# Fitting an antibody to a small Luteibacter protein

The target is a DUF3606 domain-containing protein from Luteibacter anthropi. The site is mostly helical, with hydrophobic and charged side chains and a short stretch of loop.

Target sequence: MNVVGINTTDLSKIRIDINQATDLRYWMRNLGVTAHELCLAVAAAGDVPTDVRAEIRRRRRMFAPDRA

Starting antibody Fv: VH: QVQLQQPGAEVVKPGASVRLSCKASGYTFHLYFMNWVKQRPGQGLEWIGNIIPELDIVNHNEKFKSKATLTADTSSSTAYMQLSSLTSDDSAVYYCARMLFSRLAFDYWGQGTTLTVSS VL: DVQMTQSPASLSVSVGETVTITCRASENVEKFLAWYQQKQGKSPQLLVYAASKLEAGVPSRFSGSGSGTQYSLKINSLQSEDFGSYYCQHLYSYPLTFGSGTKLEIK

The predicted pose of the binder on its target:
């Protein structure tokens, strides 16, 4: 397959492995969260990045409007 | 087999500093939270803070932020906690405890170091 | 900070009885809650994580339950080796606060 500047690998198959330090660091940076926030989100939502991002957004809504 | 080894006792004078150690074996040290917990005689448990050794990320209970300094040496699989400006209120048993990223609980604990701050 | 209120502070019971220890959080901790047993002179040991999941090797007479702000540890058919202190802990947010503890004494 010709992948001109992109990889056609199905990105929906990517999984977060918080037990790997490089993965933990990458997803902390990519999602803009602390290690603990990432651990909570994976524990609650599983290891699919879109599910984890949604869980992080849900948690931040719980803390932001009524606590600021 | 997971083990967290701590010295049994330390006796220090008020105003001094002490560095407590927690040597880990039986698992990949740098991939887990290492937590520190204080227990005063006859009292409950108080979380001090934790470190992620590989990332050198430290989190403190705000109560202990100026009292405790958390470090780790990944080459020796040892976590350290330095307690500064010691007073009698610092006399306690100090535990280290492992927490997995994928399971939030302290699943293995050291035997504790009994710190006595005495003139 | 999330405050943890644990009750009772102490309890004197006989072997074979059923005991329930409760823990109330000042806000929803979403089942990020653990229970520990500490026998006299020993370090704590994990019993339950994620509010209701039993740690490997822990006898099935122990069970955890609850959600939101209310959590319980139940010990069915108490054995003589179960005496000691019990602590809850939330892992929801920093600081990772413990309950004040429950001392379980065998009559």
């Amino acid at each position: 397959m010709n992948v001109v500047g992109i990889n056609t690998t199905d990105l929906s198959k990517i999984r977060i492995d918080i037990n790997q330090a490089t993965d933990l660091r990458y997803w902390m940076r990519n999602l803009g969260v602390t290690a603990h926030e990432l651990c909570l989100a994976v524990a609650a939502a599983g290891d699919v990045p879109t599910d984890v991002r949604a869980e992080i957004r849900r948690r931040r809504r719980m803390f932001a409007p009524d606590r600021a | 087999q997971v083990q967290l080894q701590q010295p049994g006792a330390e006796v220090v004078k008020p105003g001094a500093s002490v560095r407590l150690s927690c040597k880990a074996s039986g698992y990949t040290f740098h991939l887990y939270f290492m937590n520190w917990v204080k227990q005063r005689p006859g009292q409950g448990l108080e979380w001090i803070g934790n470190i992620i050794p590989e990332l050198d990320i430290v989190n403190h209970n705000e109560k202990f932020k100026s009292k405790a300094t958390l470090t780790a040496d990944t080459s020796s699989s040892t976590a350290y906690m330095q307690l500064s400006s010691l007073t009698s209120d610092d006399s306690a048993v100090y535990y280290c405890a492992r927490m997995l990223f994928s399971r939030l609980a302290f699943d293995y604990w050291g035997q504790g170091t009994t710190l006595t701050v005495s003139s | 900070d999330v405050q943890m209120t644990q009750s009772p502070a102490s309890l004197s019971v006989s072997v074979g009885e059923t005991v329930t220890i409760t823990c109330r959080a000042s806000e929803n901790v979403e089942k990020f809650l653990a229970w520990y047993q500490q026998k006299q002179g020993k370090s704590p040991q994990l019993l339950v994580y994620a509010a209701s999941k039993l740690e490997a090797g822990v006898p099935s007479r122990f069970s955890g339950s609850g959600s939101g702000t209310q959590y319980s540890l139940k010990i069915n058919s108490l054995q003589s080796e179960d005496f000691g202190s019990y602590y809850c802990q939330h892992l929801y947010s920093y600081p990772l606060t413990f309950g004040s503890g429950t001392k379980l004494e065998i009559k």

H: and L: mark the antibody's heavy and light chains, each numbered sequentially, and residues without a prefix are the target's. All structures and outcomes here are computed, not measured. Each mutant is built on the current lead and compared with it. The first lead is the starting antibody, which the model cannot place reliably on the target.

## Loops of both chains

What do H:L55M in CDR-H2, L:E30D in CDR-L1 and L:L96V in CDR-L3 do together? With the antibody unplaced, the old residues have no known partners.

Prediction: The mutant ranks worse. Its position is just as uncertain, so contacts offer no explanation.

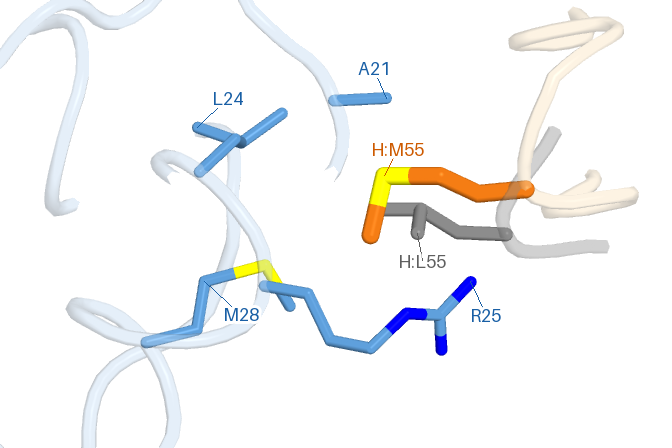
H:L55M near A21, L24, R25 and M28, with the old side chain in gray, the new one in orange and target residues in blue. Here and below, any dashes link polar atoms that lie close in one sampled model; the description keeps to bonds found in a majority of the models.

What about H:F101L, which trades an aromatic ring in CDR-H3, again with no known partners, for a branched chain?

Prediction: The calculation strongly favors it, and it becomes the current lead. The antibody now has a defined pose, with H:L101 against L24 and C39. The smaller leucine may fit this hydrophobic patch where the rigid ring could not.

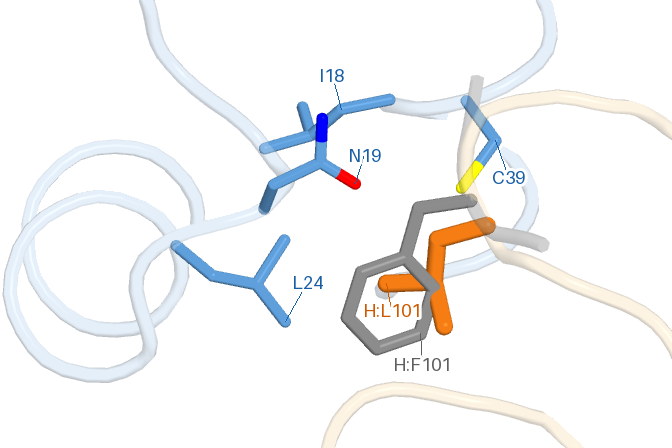
H:F101L with target residues I18, N19, L24 and C39.

How do H:L31E, H:S102T and L:L91N fare? H:L31 in CDR-H1 rests on N19, A21 and L24, H:S102 grazes I18 and N19, and L:L91 makes a backbone hydrogen bond with H36.

Prediction: The modelled interaction gets much weaker, and the pose becomes unreliable. A charge against A21 and L24 is a plausible cost, though no single swap can be blamed.

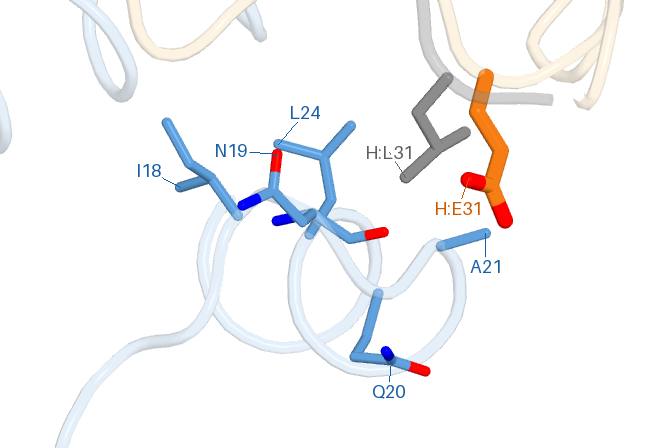
H:L31E beside I18, N19, Q20, A21 and L24.

## The light chain's contact surface

What happens with H:F106M, L:E30D and L:Y94E? H:F106 in CDR-H3 has no lasting target contact. L:E30 forms a salt bridge with R58 while lying near the like-charged E55, and L:Y94 leans on H36.

Prediction: This combination is disfavored. H:M106 also stays off the target, while L:D30 only brushes R58 and L:E94 hardly reaches H36. Aspartate may be too short for the salt bridge, and glutamate lacks tyrosine's flat packing face.

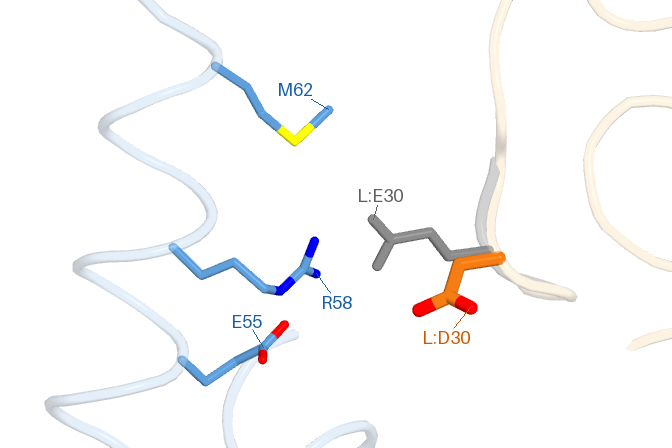
L:E30D with E55, R58 and M62.

Suppose the swaps are H:L31M, L:F32L and L:Y92F? H:L31 covers N19, A21 and L24, and L:F32 covers L40 and A43. L:Y92 lies against R59 and F63, with a backbone hydrogen bond to R59.

Prediction: The mutant ranks far worse and has no dependable pose. Each swap is chemically mild, but reshaping these packing residues together may spoil the fit.

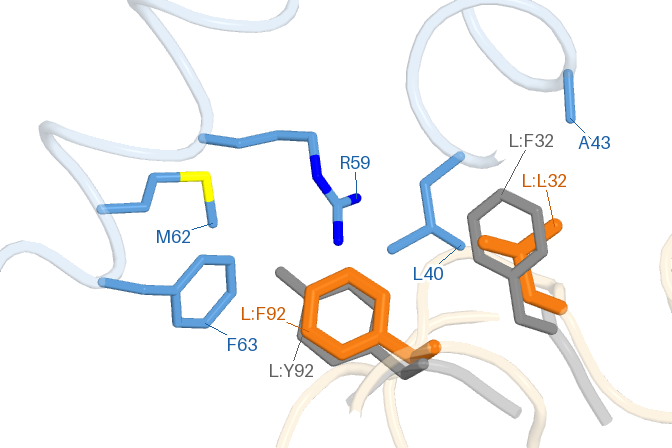
L:Y92F and L:F32L among L40, A43, R59, M62 and F63.

## The heavy chain's contact surface

What does H:S102D do by itself? The serine makes only glancing contact with I18 and N19.

Prediction: It is heavily disfavored, and the model can no longer place the antibody. The added charge may be hard to accommodate in this lead.

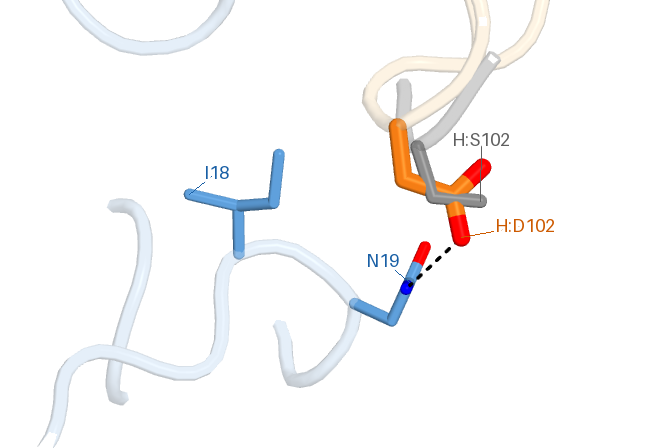
H:S102D next to I18 and N19.

And H:H30K, in CDR-H1, where the histidine has no consistent partner on the target?

Prediction: The modelled interaction weakens sharply. The lysine finds no steady partner either, and H:E54 gains packing on A21. These contacts do not explain the drop.

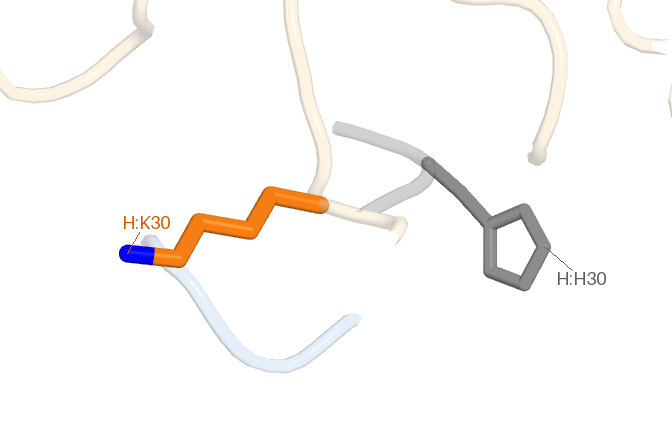
H:H30K, with no target residue near enough to draw.

What comes of combining H:L55N, H:L101G and L:Y92F? H:L55 lies along R25, H:L101 against L24 and C39, and L:Y92 against R59 and F63.

Prediction: The mutant ranks much worse, with no reliable pose. Glycine removes the side chain whose arrival settled the complex, a likely cost, but the other swaps may contribute.

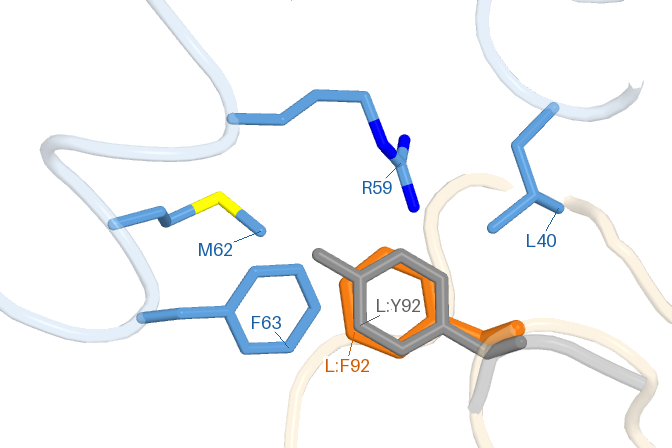
L:Y92F with L40, R59, M62 and F63.

## CDR-L3 and the target's helices

How does L:Y92E compare? The tyrosine packs against R59 and F63, and has that backbone hydrogen bond to R59.

Prediction: It is disfavored. L:E92 forms a salt bridge with R59, L:Y94 gains a hydrogen bond to H36, and L:E30 and H:E54 pick up packing on M62 and A21, respectively. However, H:L31 leaves N19, H:L101 leaves L24 and L:F32 leaves A43. The new charge pair apparently cannot pay for the packing lost here and elsewhere.

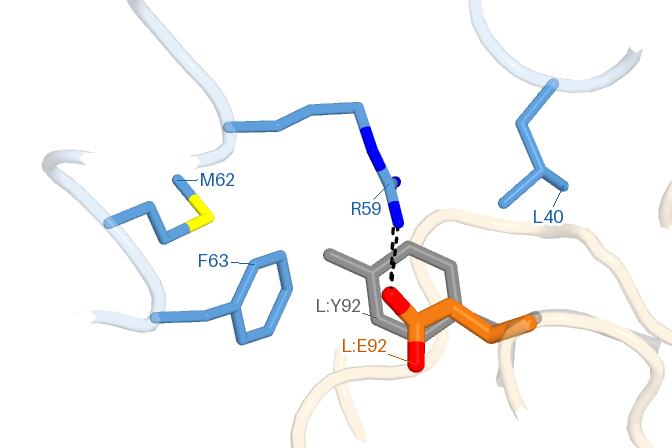
L:Y92E facing L40, R59, M62 and F63.

Next door, what does L:S93R do? The serine only skims H36.

Prediction: The modelled interaction gets far weaker, even though the arginine reaches F63. Its bulk, or its positive charge near an arginine-rich helix, may be responsible.

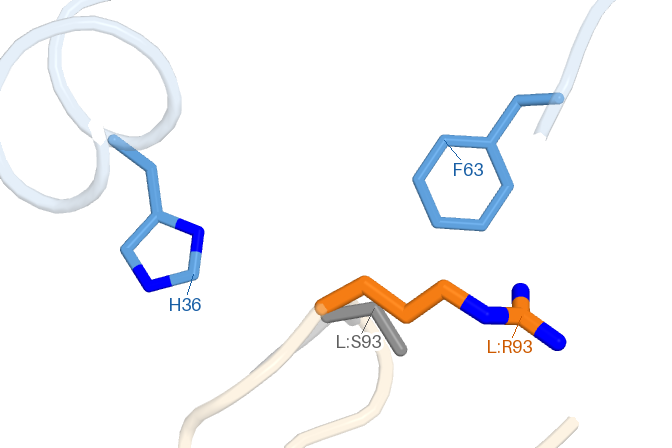
L:S93R with H36 and F63.

## Around the target's N19 loop

What if H:H30K, H:S102D and H:F106M come together? H:H30 and H:F106 have no steady target contacts, and H:S102 just grazes I18 and N19.

Prediction: The mutant ranks better and takes over as the current lead. H:K30 packs against N19, H:D102 hydrogen-bonds to it, and H:L104 gains contact with H36. H:M106 remains off the target.

H:H30K and H:S102D were each strongly disfavored alone, so context matters. Their opposite charges may balance near N19, or the methionine may adjust CDR-H3. No mutant separates these ideas.

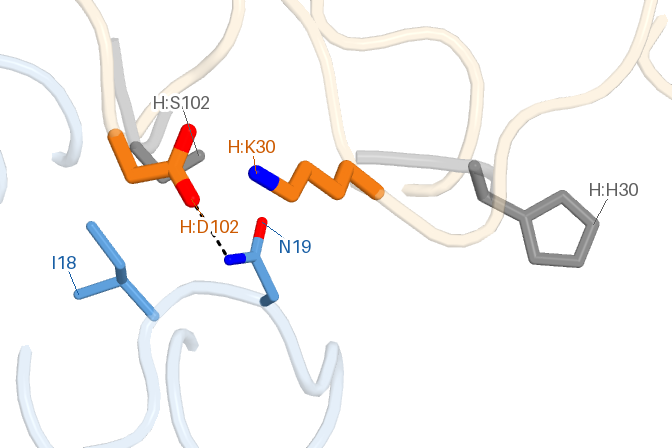
H:S102D and H:H30K around I18 and N19.

What follows from H:F29S, which removes a CDR-H1 ring that has only faint contact with N19?

Prediction: The calculation favors it, and this becomes the current lead. The serine is just as peripheral. Elsewhere, L:E30 adds a salt bridge to R59, while H:F33 loses its packing on H36 and L:Y92 its backbone hydrogen bond to R59. The benefit is probably indirect, perhaps a small shift in how the antibody sits.

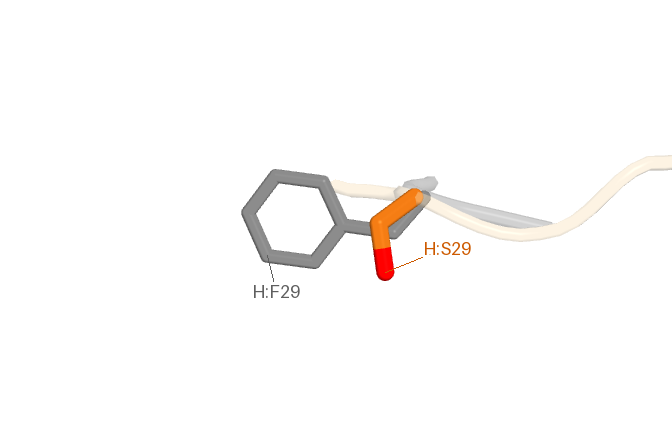
H:F29S, with no target residue within drawing range.

How about H:S29K, H:D102L and L:E30Q? H:S29 brushes N19, H:D102 hydrogen-bonds to it, and L:E30 pairs with R58 and R59, close to E55.

Prediction: The modelled interaction gets weaker. H:K29 has no lasting contact, H:L102 packs on I18 and V42, and L:Q30 makes hydrogen bonds in place of the salt bridges. H:L31 gains contact with L24 but loses its backbone hydrogen bond to N19. Giving up the charge pairs and the bonds to N19 may outweigh the added packing.

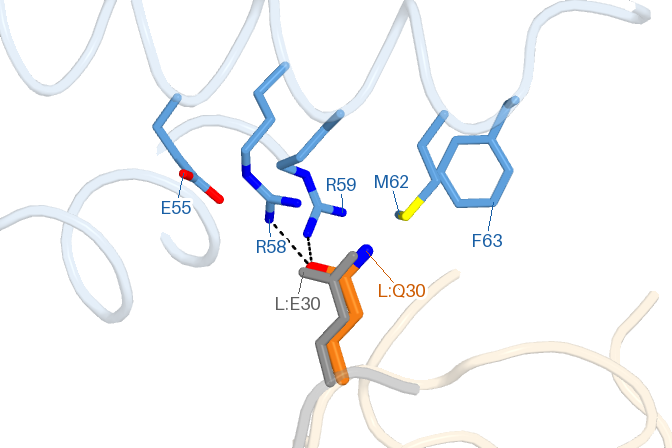
L:E30Q with E55, R58, R59, M62 and F63.

## The patches around L24 and L40

What do H:F33L, H:L101I and L:F32Y change? H:F33 lightly touches A35, H36 and C39, H:L101 sits against I18, L24 and C39, and L:F32 rests on L40 and A43.

Prediction: The mutant ranks worse. H:L33 has no steady contact, and H:I101 keeps I18 but trades L24 and C39 for N19. L:Y32 stays on L40 and hydrogen-bonds to its backbone but loses A43, while L:Y92 gains a backbone hydrogen bond to H36. Lost hydrophobic packing is a likely cost, since even isoleucine, an isomer of leucine, sits differently here.

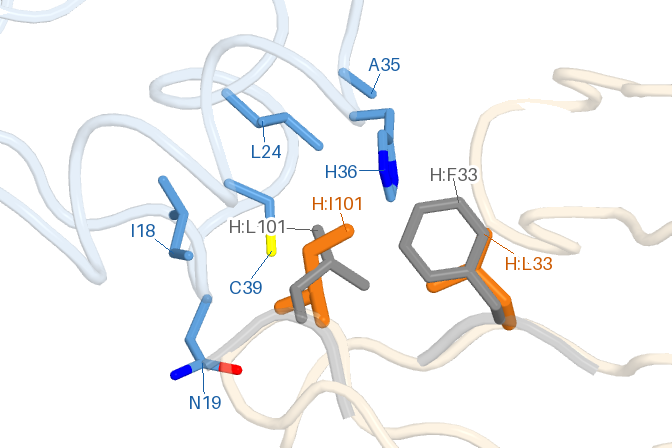
H:L101I and H:F33L near I18, N19, L24, A35, H36 and C39.

What is the effect of H:L55W, where the leucine lies against A21, L24 and R25?

Prediction: It is strongly disfavored. Tryptophan touches the same residues, but H:I57 loses M28. The large ring may push its neighbor off the helix.

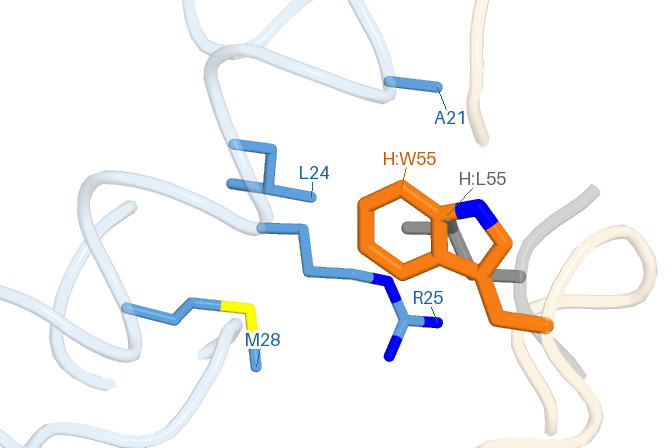
H:L55W against A21, L24, R25 and M28.

What about H:I52W, H:D102Q and L:F32W together? H:I52 in CDR-H2 skims A35, H:D102 hydrogen-bonds to N19, and L:F32 covers L40 and A43.

Prediction: The mutant ranks far worse, and its placement becomes uncertain. The tryptophans may crowd the interface, though the loss of aspartate could also matter.

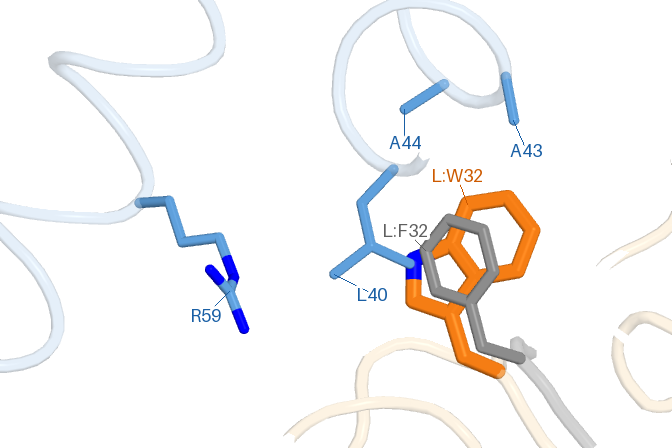
L:F32W with L40, A43, A44 and R59.

## The whole interface

The best design carries H:F29S, H:H30K, H:F101L, H:S102D and H:F106M, with the light chain unchanged. It ranks far better than the start, and its predicted interface is confident.

Final sequence: VH: QVQLQQPGAEVVKPGASVRLSCKASGYTSKLYFMNWVKQRPGQGLEWIGNIIPELDIVNHNEKFKSKATLTADTSSSTAYMQLSSLTSDDSAVYYCARMLLDRLAMDYWGQGTTLTVSS VL: DVQMTQSPASLSVSVGETVTITCRASENVEKFLAWYQQKQGKSPQLLVYAASKLEAGVPSRFSGSGSGTQYSLKINSLQSEDFGSYYCQHLYSYPLTFGSGTKLEIK

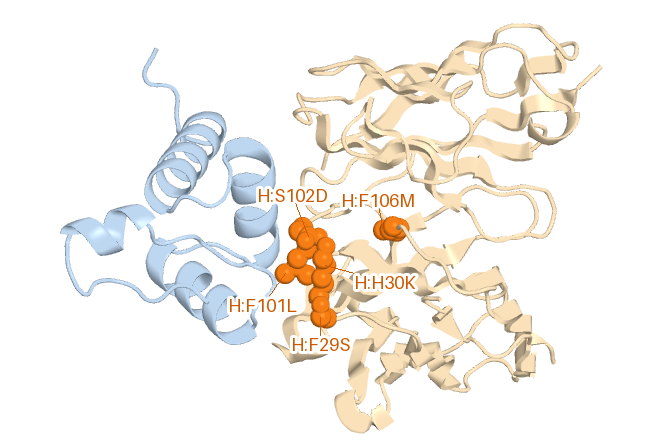
The final complex, with the target in pale blue, the antibody in pale orange and side chains that differ from the start as orange spheres.

The predictions favor medium-sized aliphatic side chains on the target's hydrophobic surface. The clearest case is leucine at H:101, against I18, L24 and C39. Around it, H:L31 covers N19 and A21, H:L55 covers A21, L24 and R25, H:I57 meets M28, and H:L104 meets C39 and L40. H:E54 adds packing on A21.

At N19, they favor H:K30 packing and H:D102 hydrogen-bonding, a pair that helped only when introduced together with H:M106. H:L31 adds a backbone hydrogen bond there, and a small serine is preferred to phenylalanine at H:29.

On the light chain, the favored design keeps a glutamate at L:30 to reach R58 and R59, and the rings of L:F32 on L40 and A43 and L:Y94 on H36. L:L91 also holds H36 through a backbone hydrogen bond.

The calculations argue against tryptophan at H:55, arginine at L:93 and glutamate at L:92, and against adding H:K30 or H:D102 alone. More generally, they suggest avoiding swaps that gain a new polar contact at the expense of existing hydrophobic packing.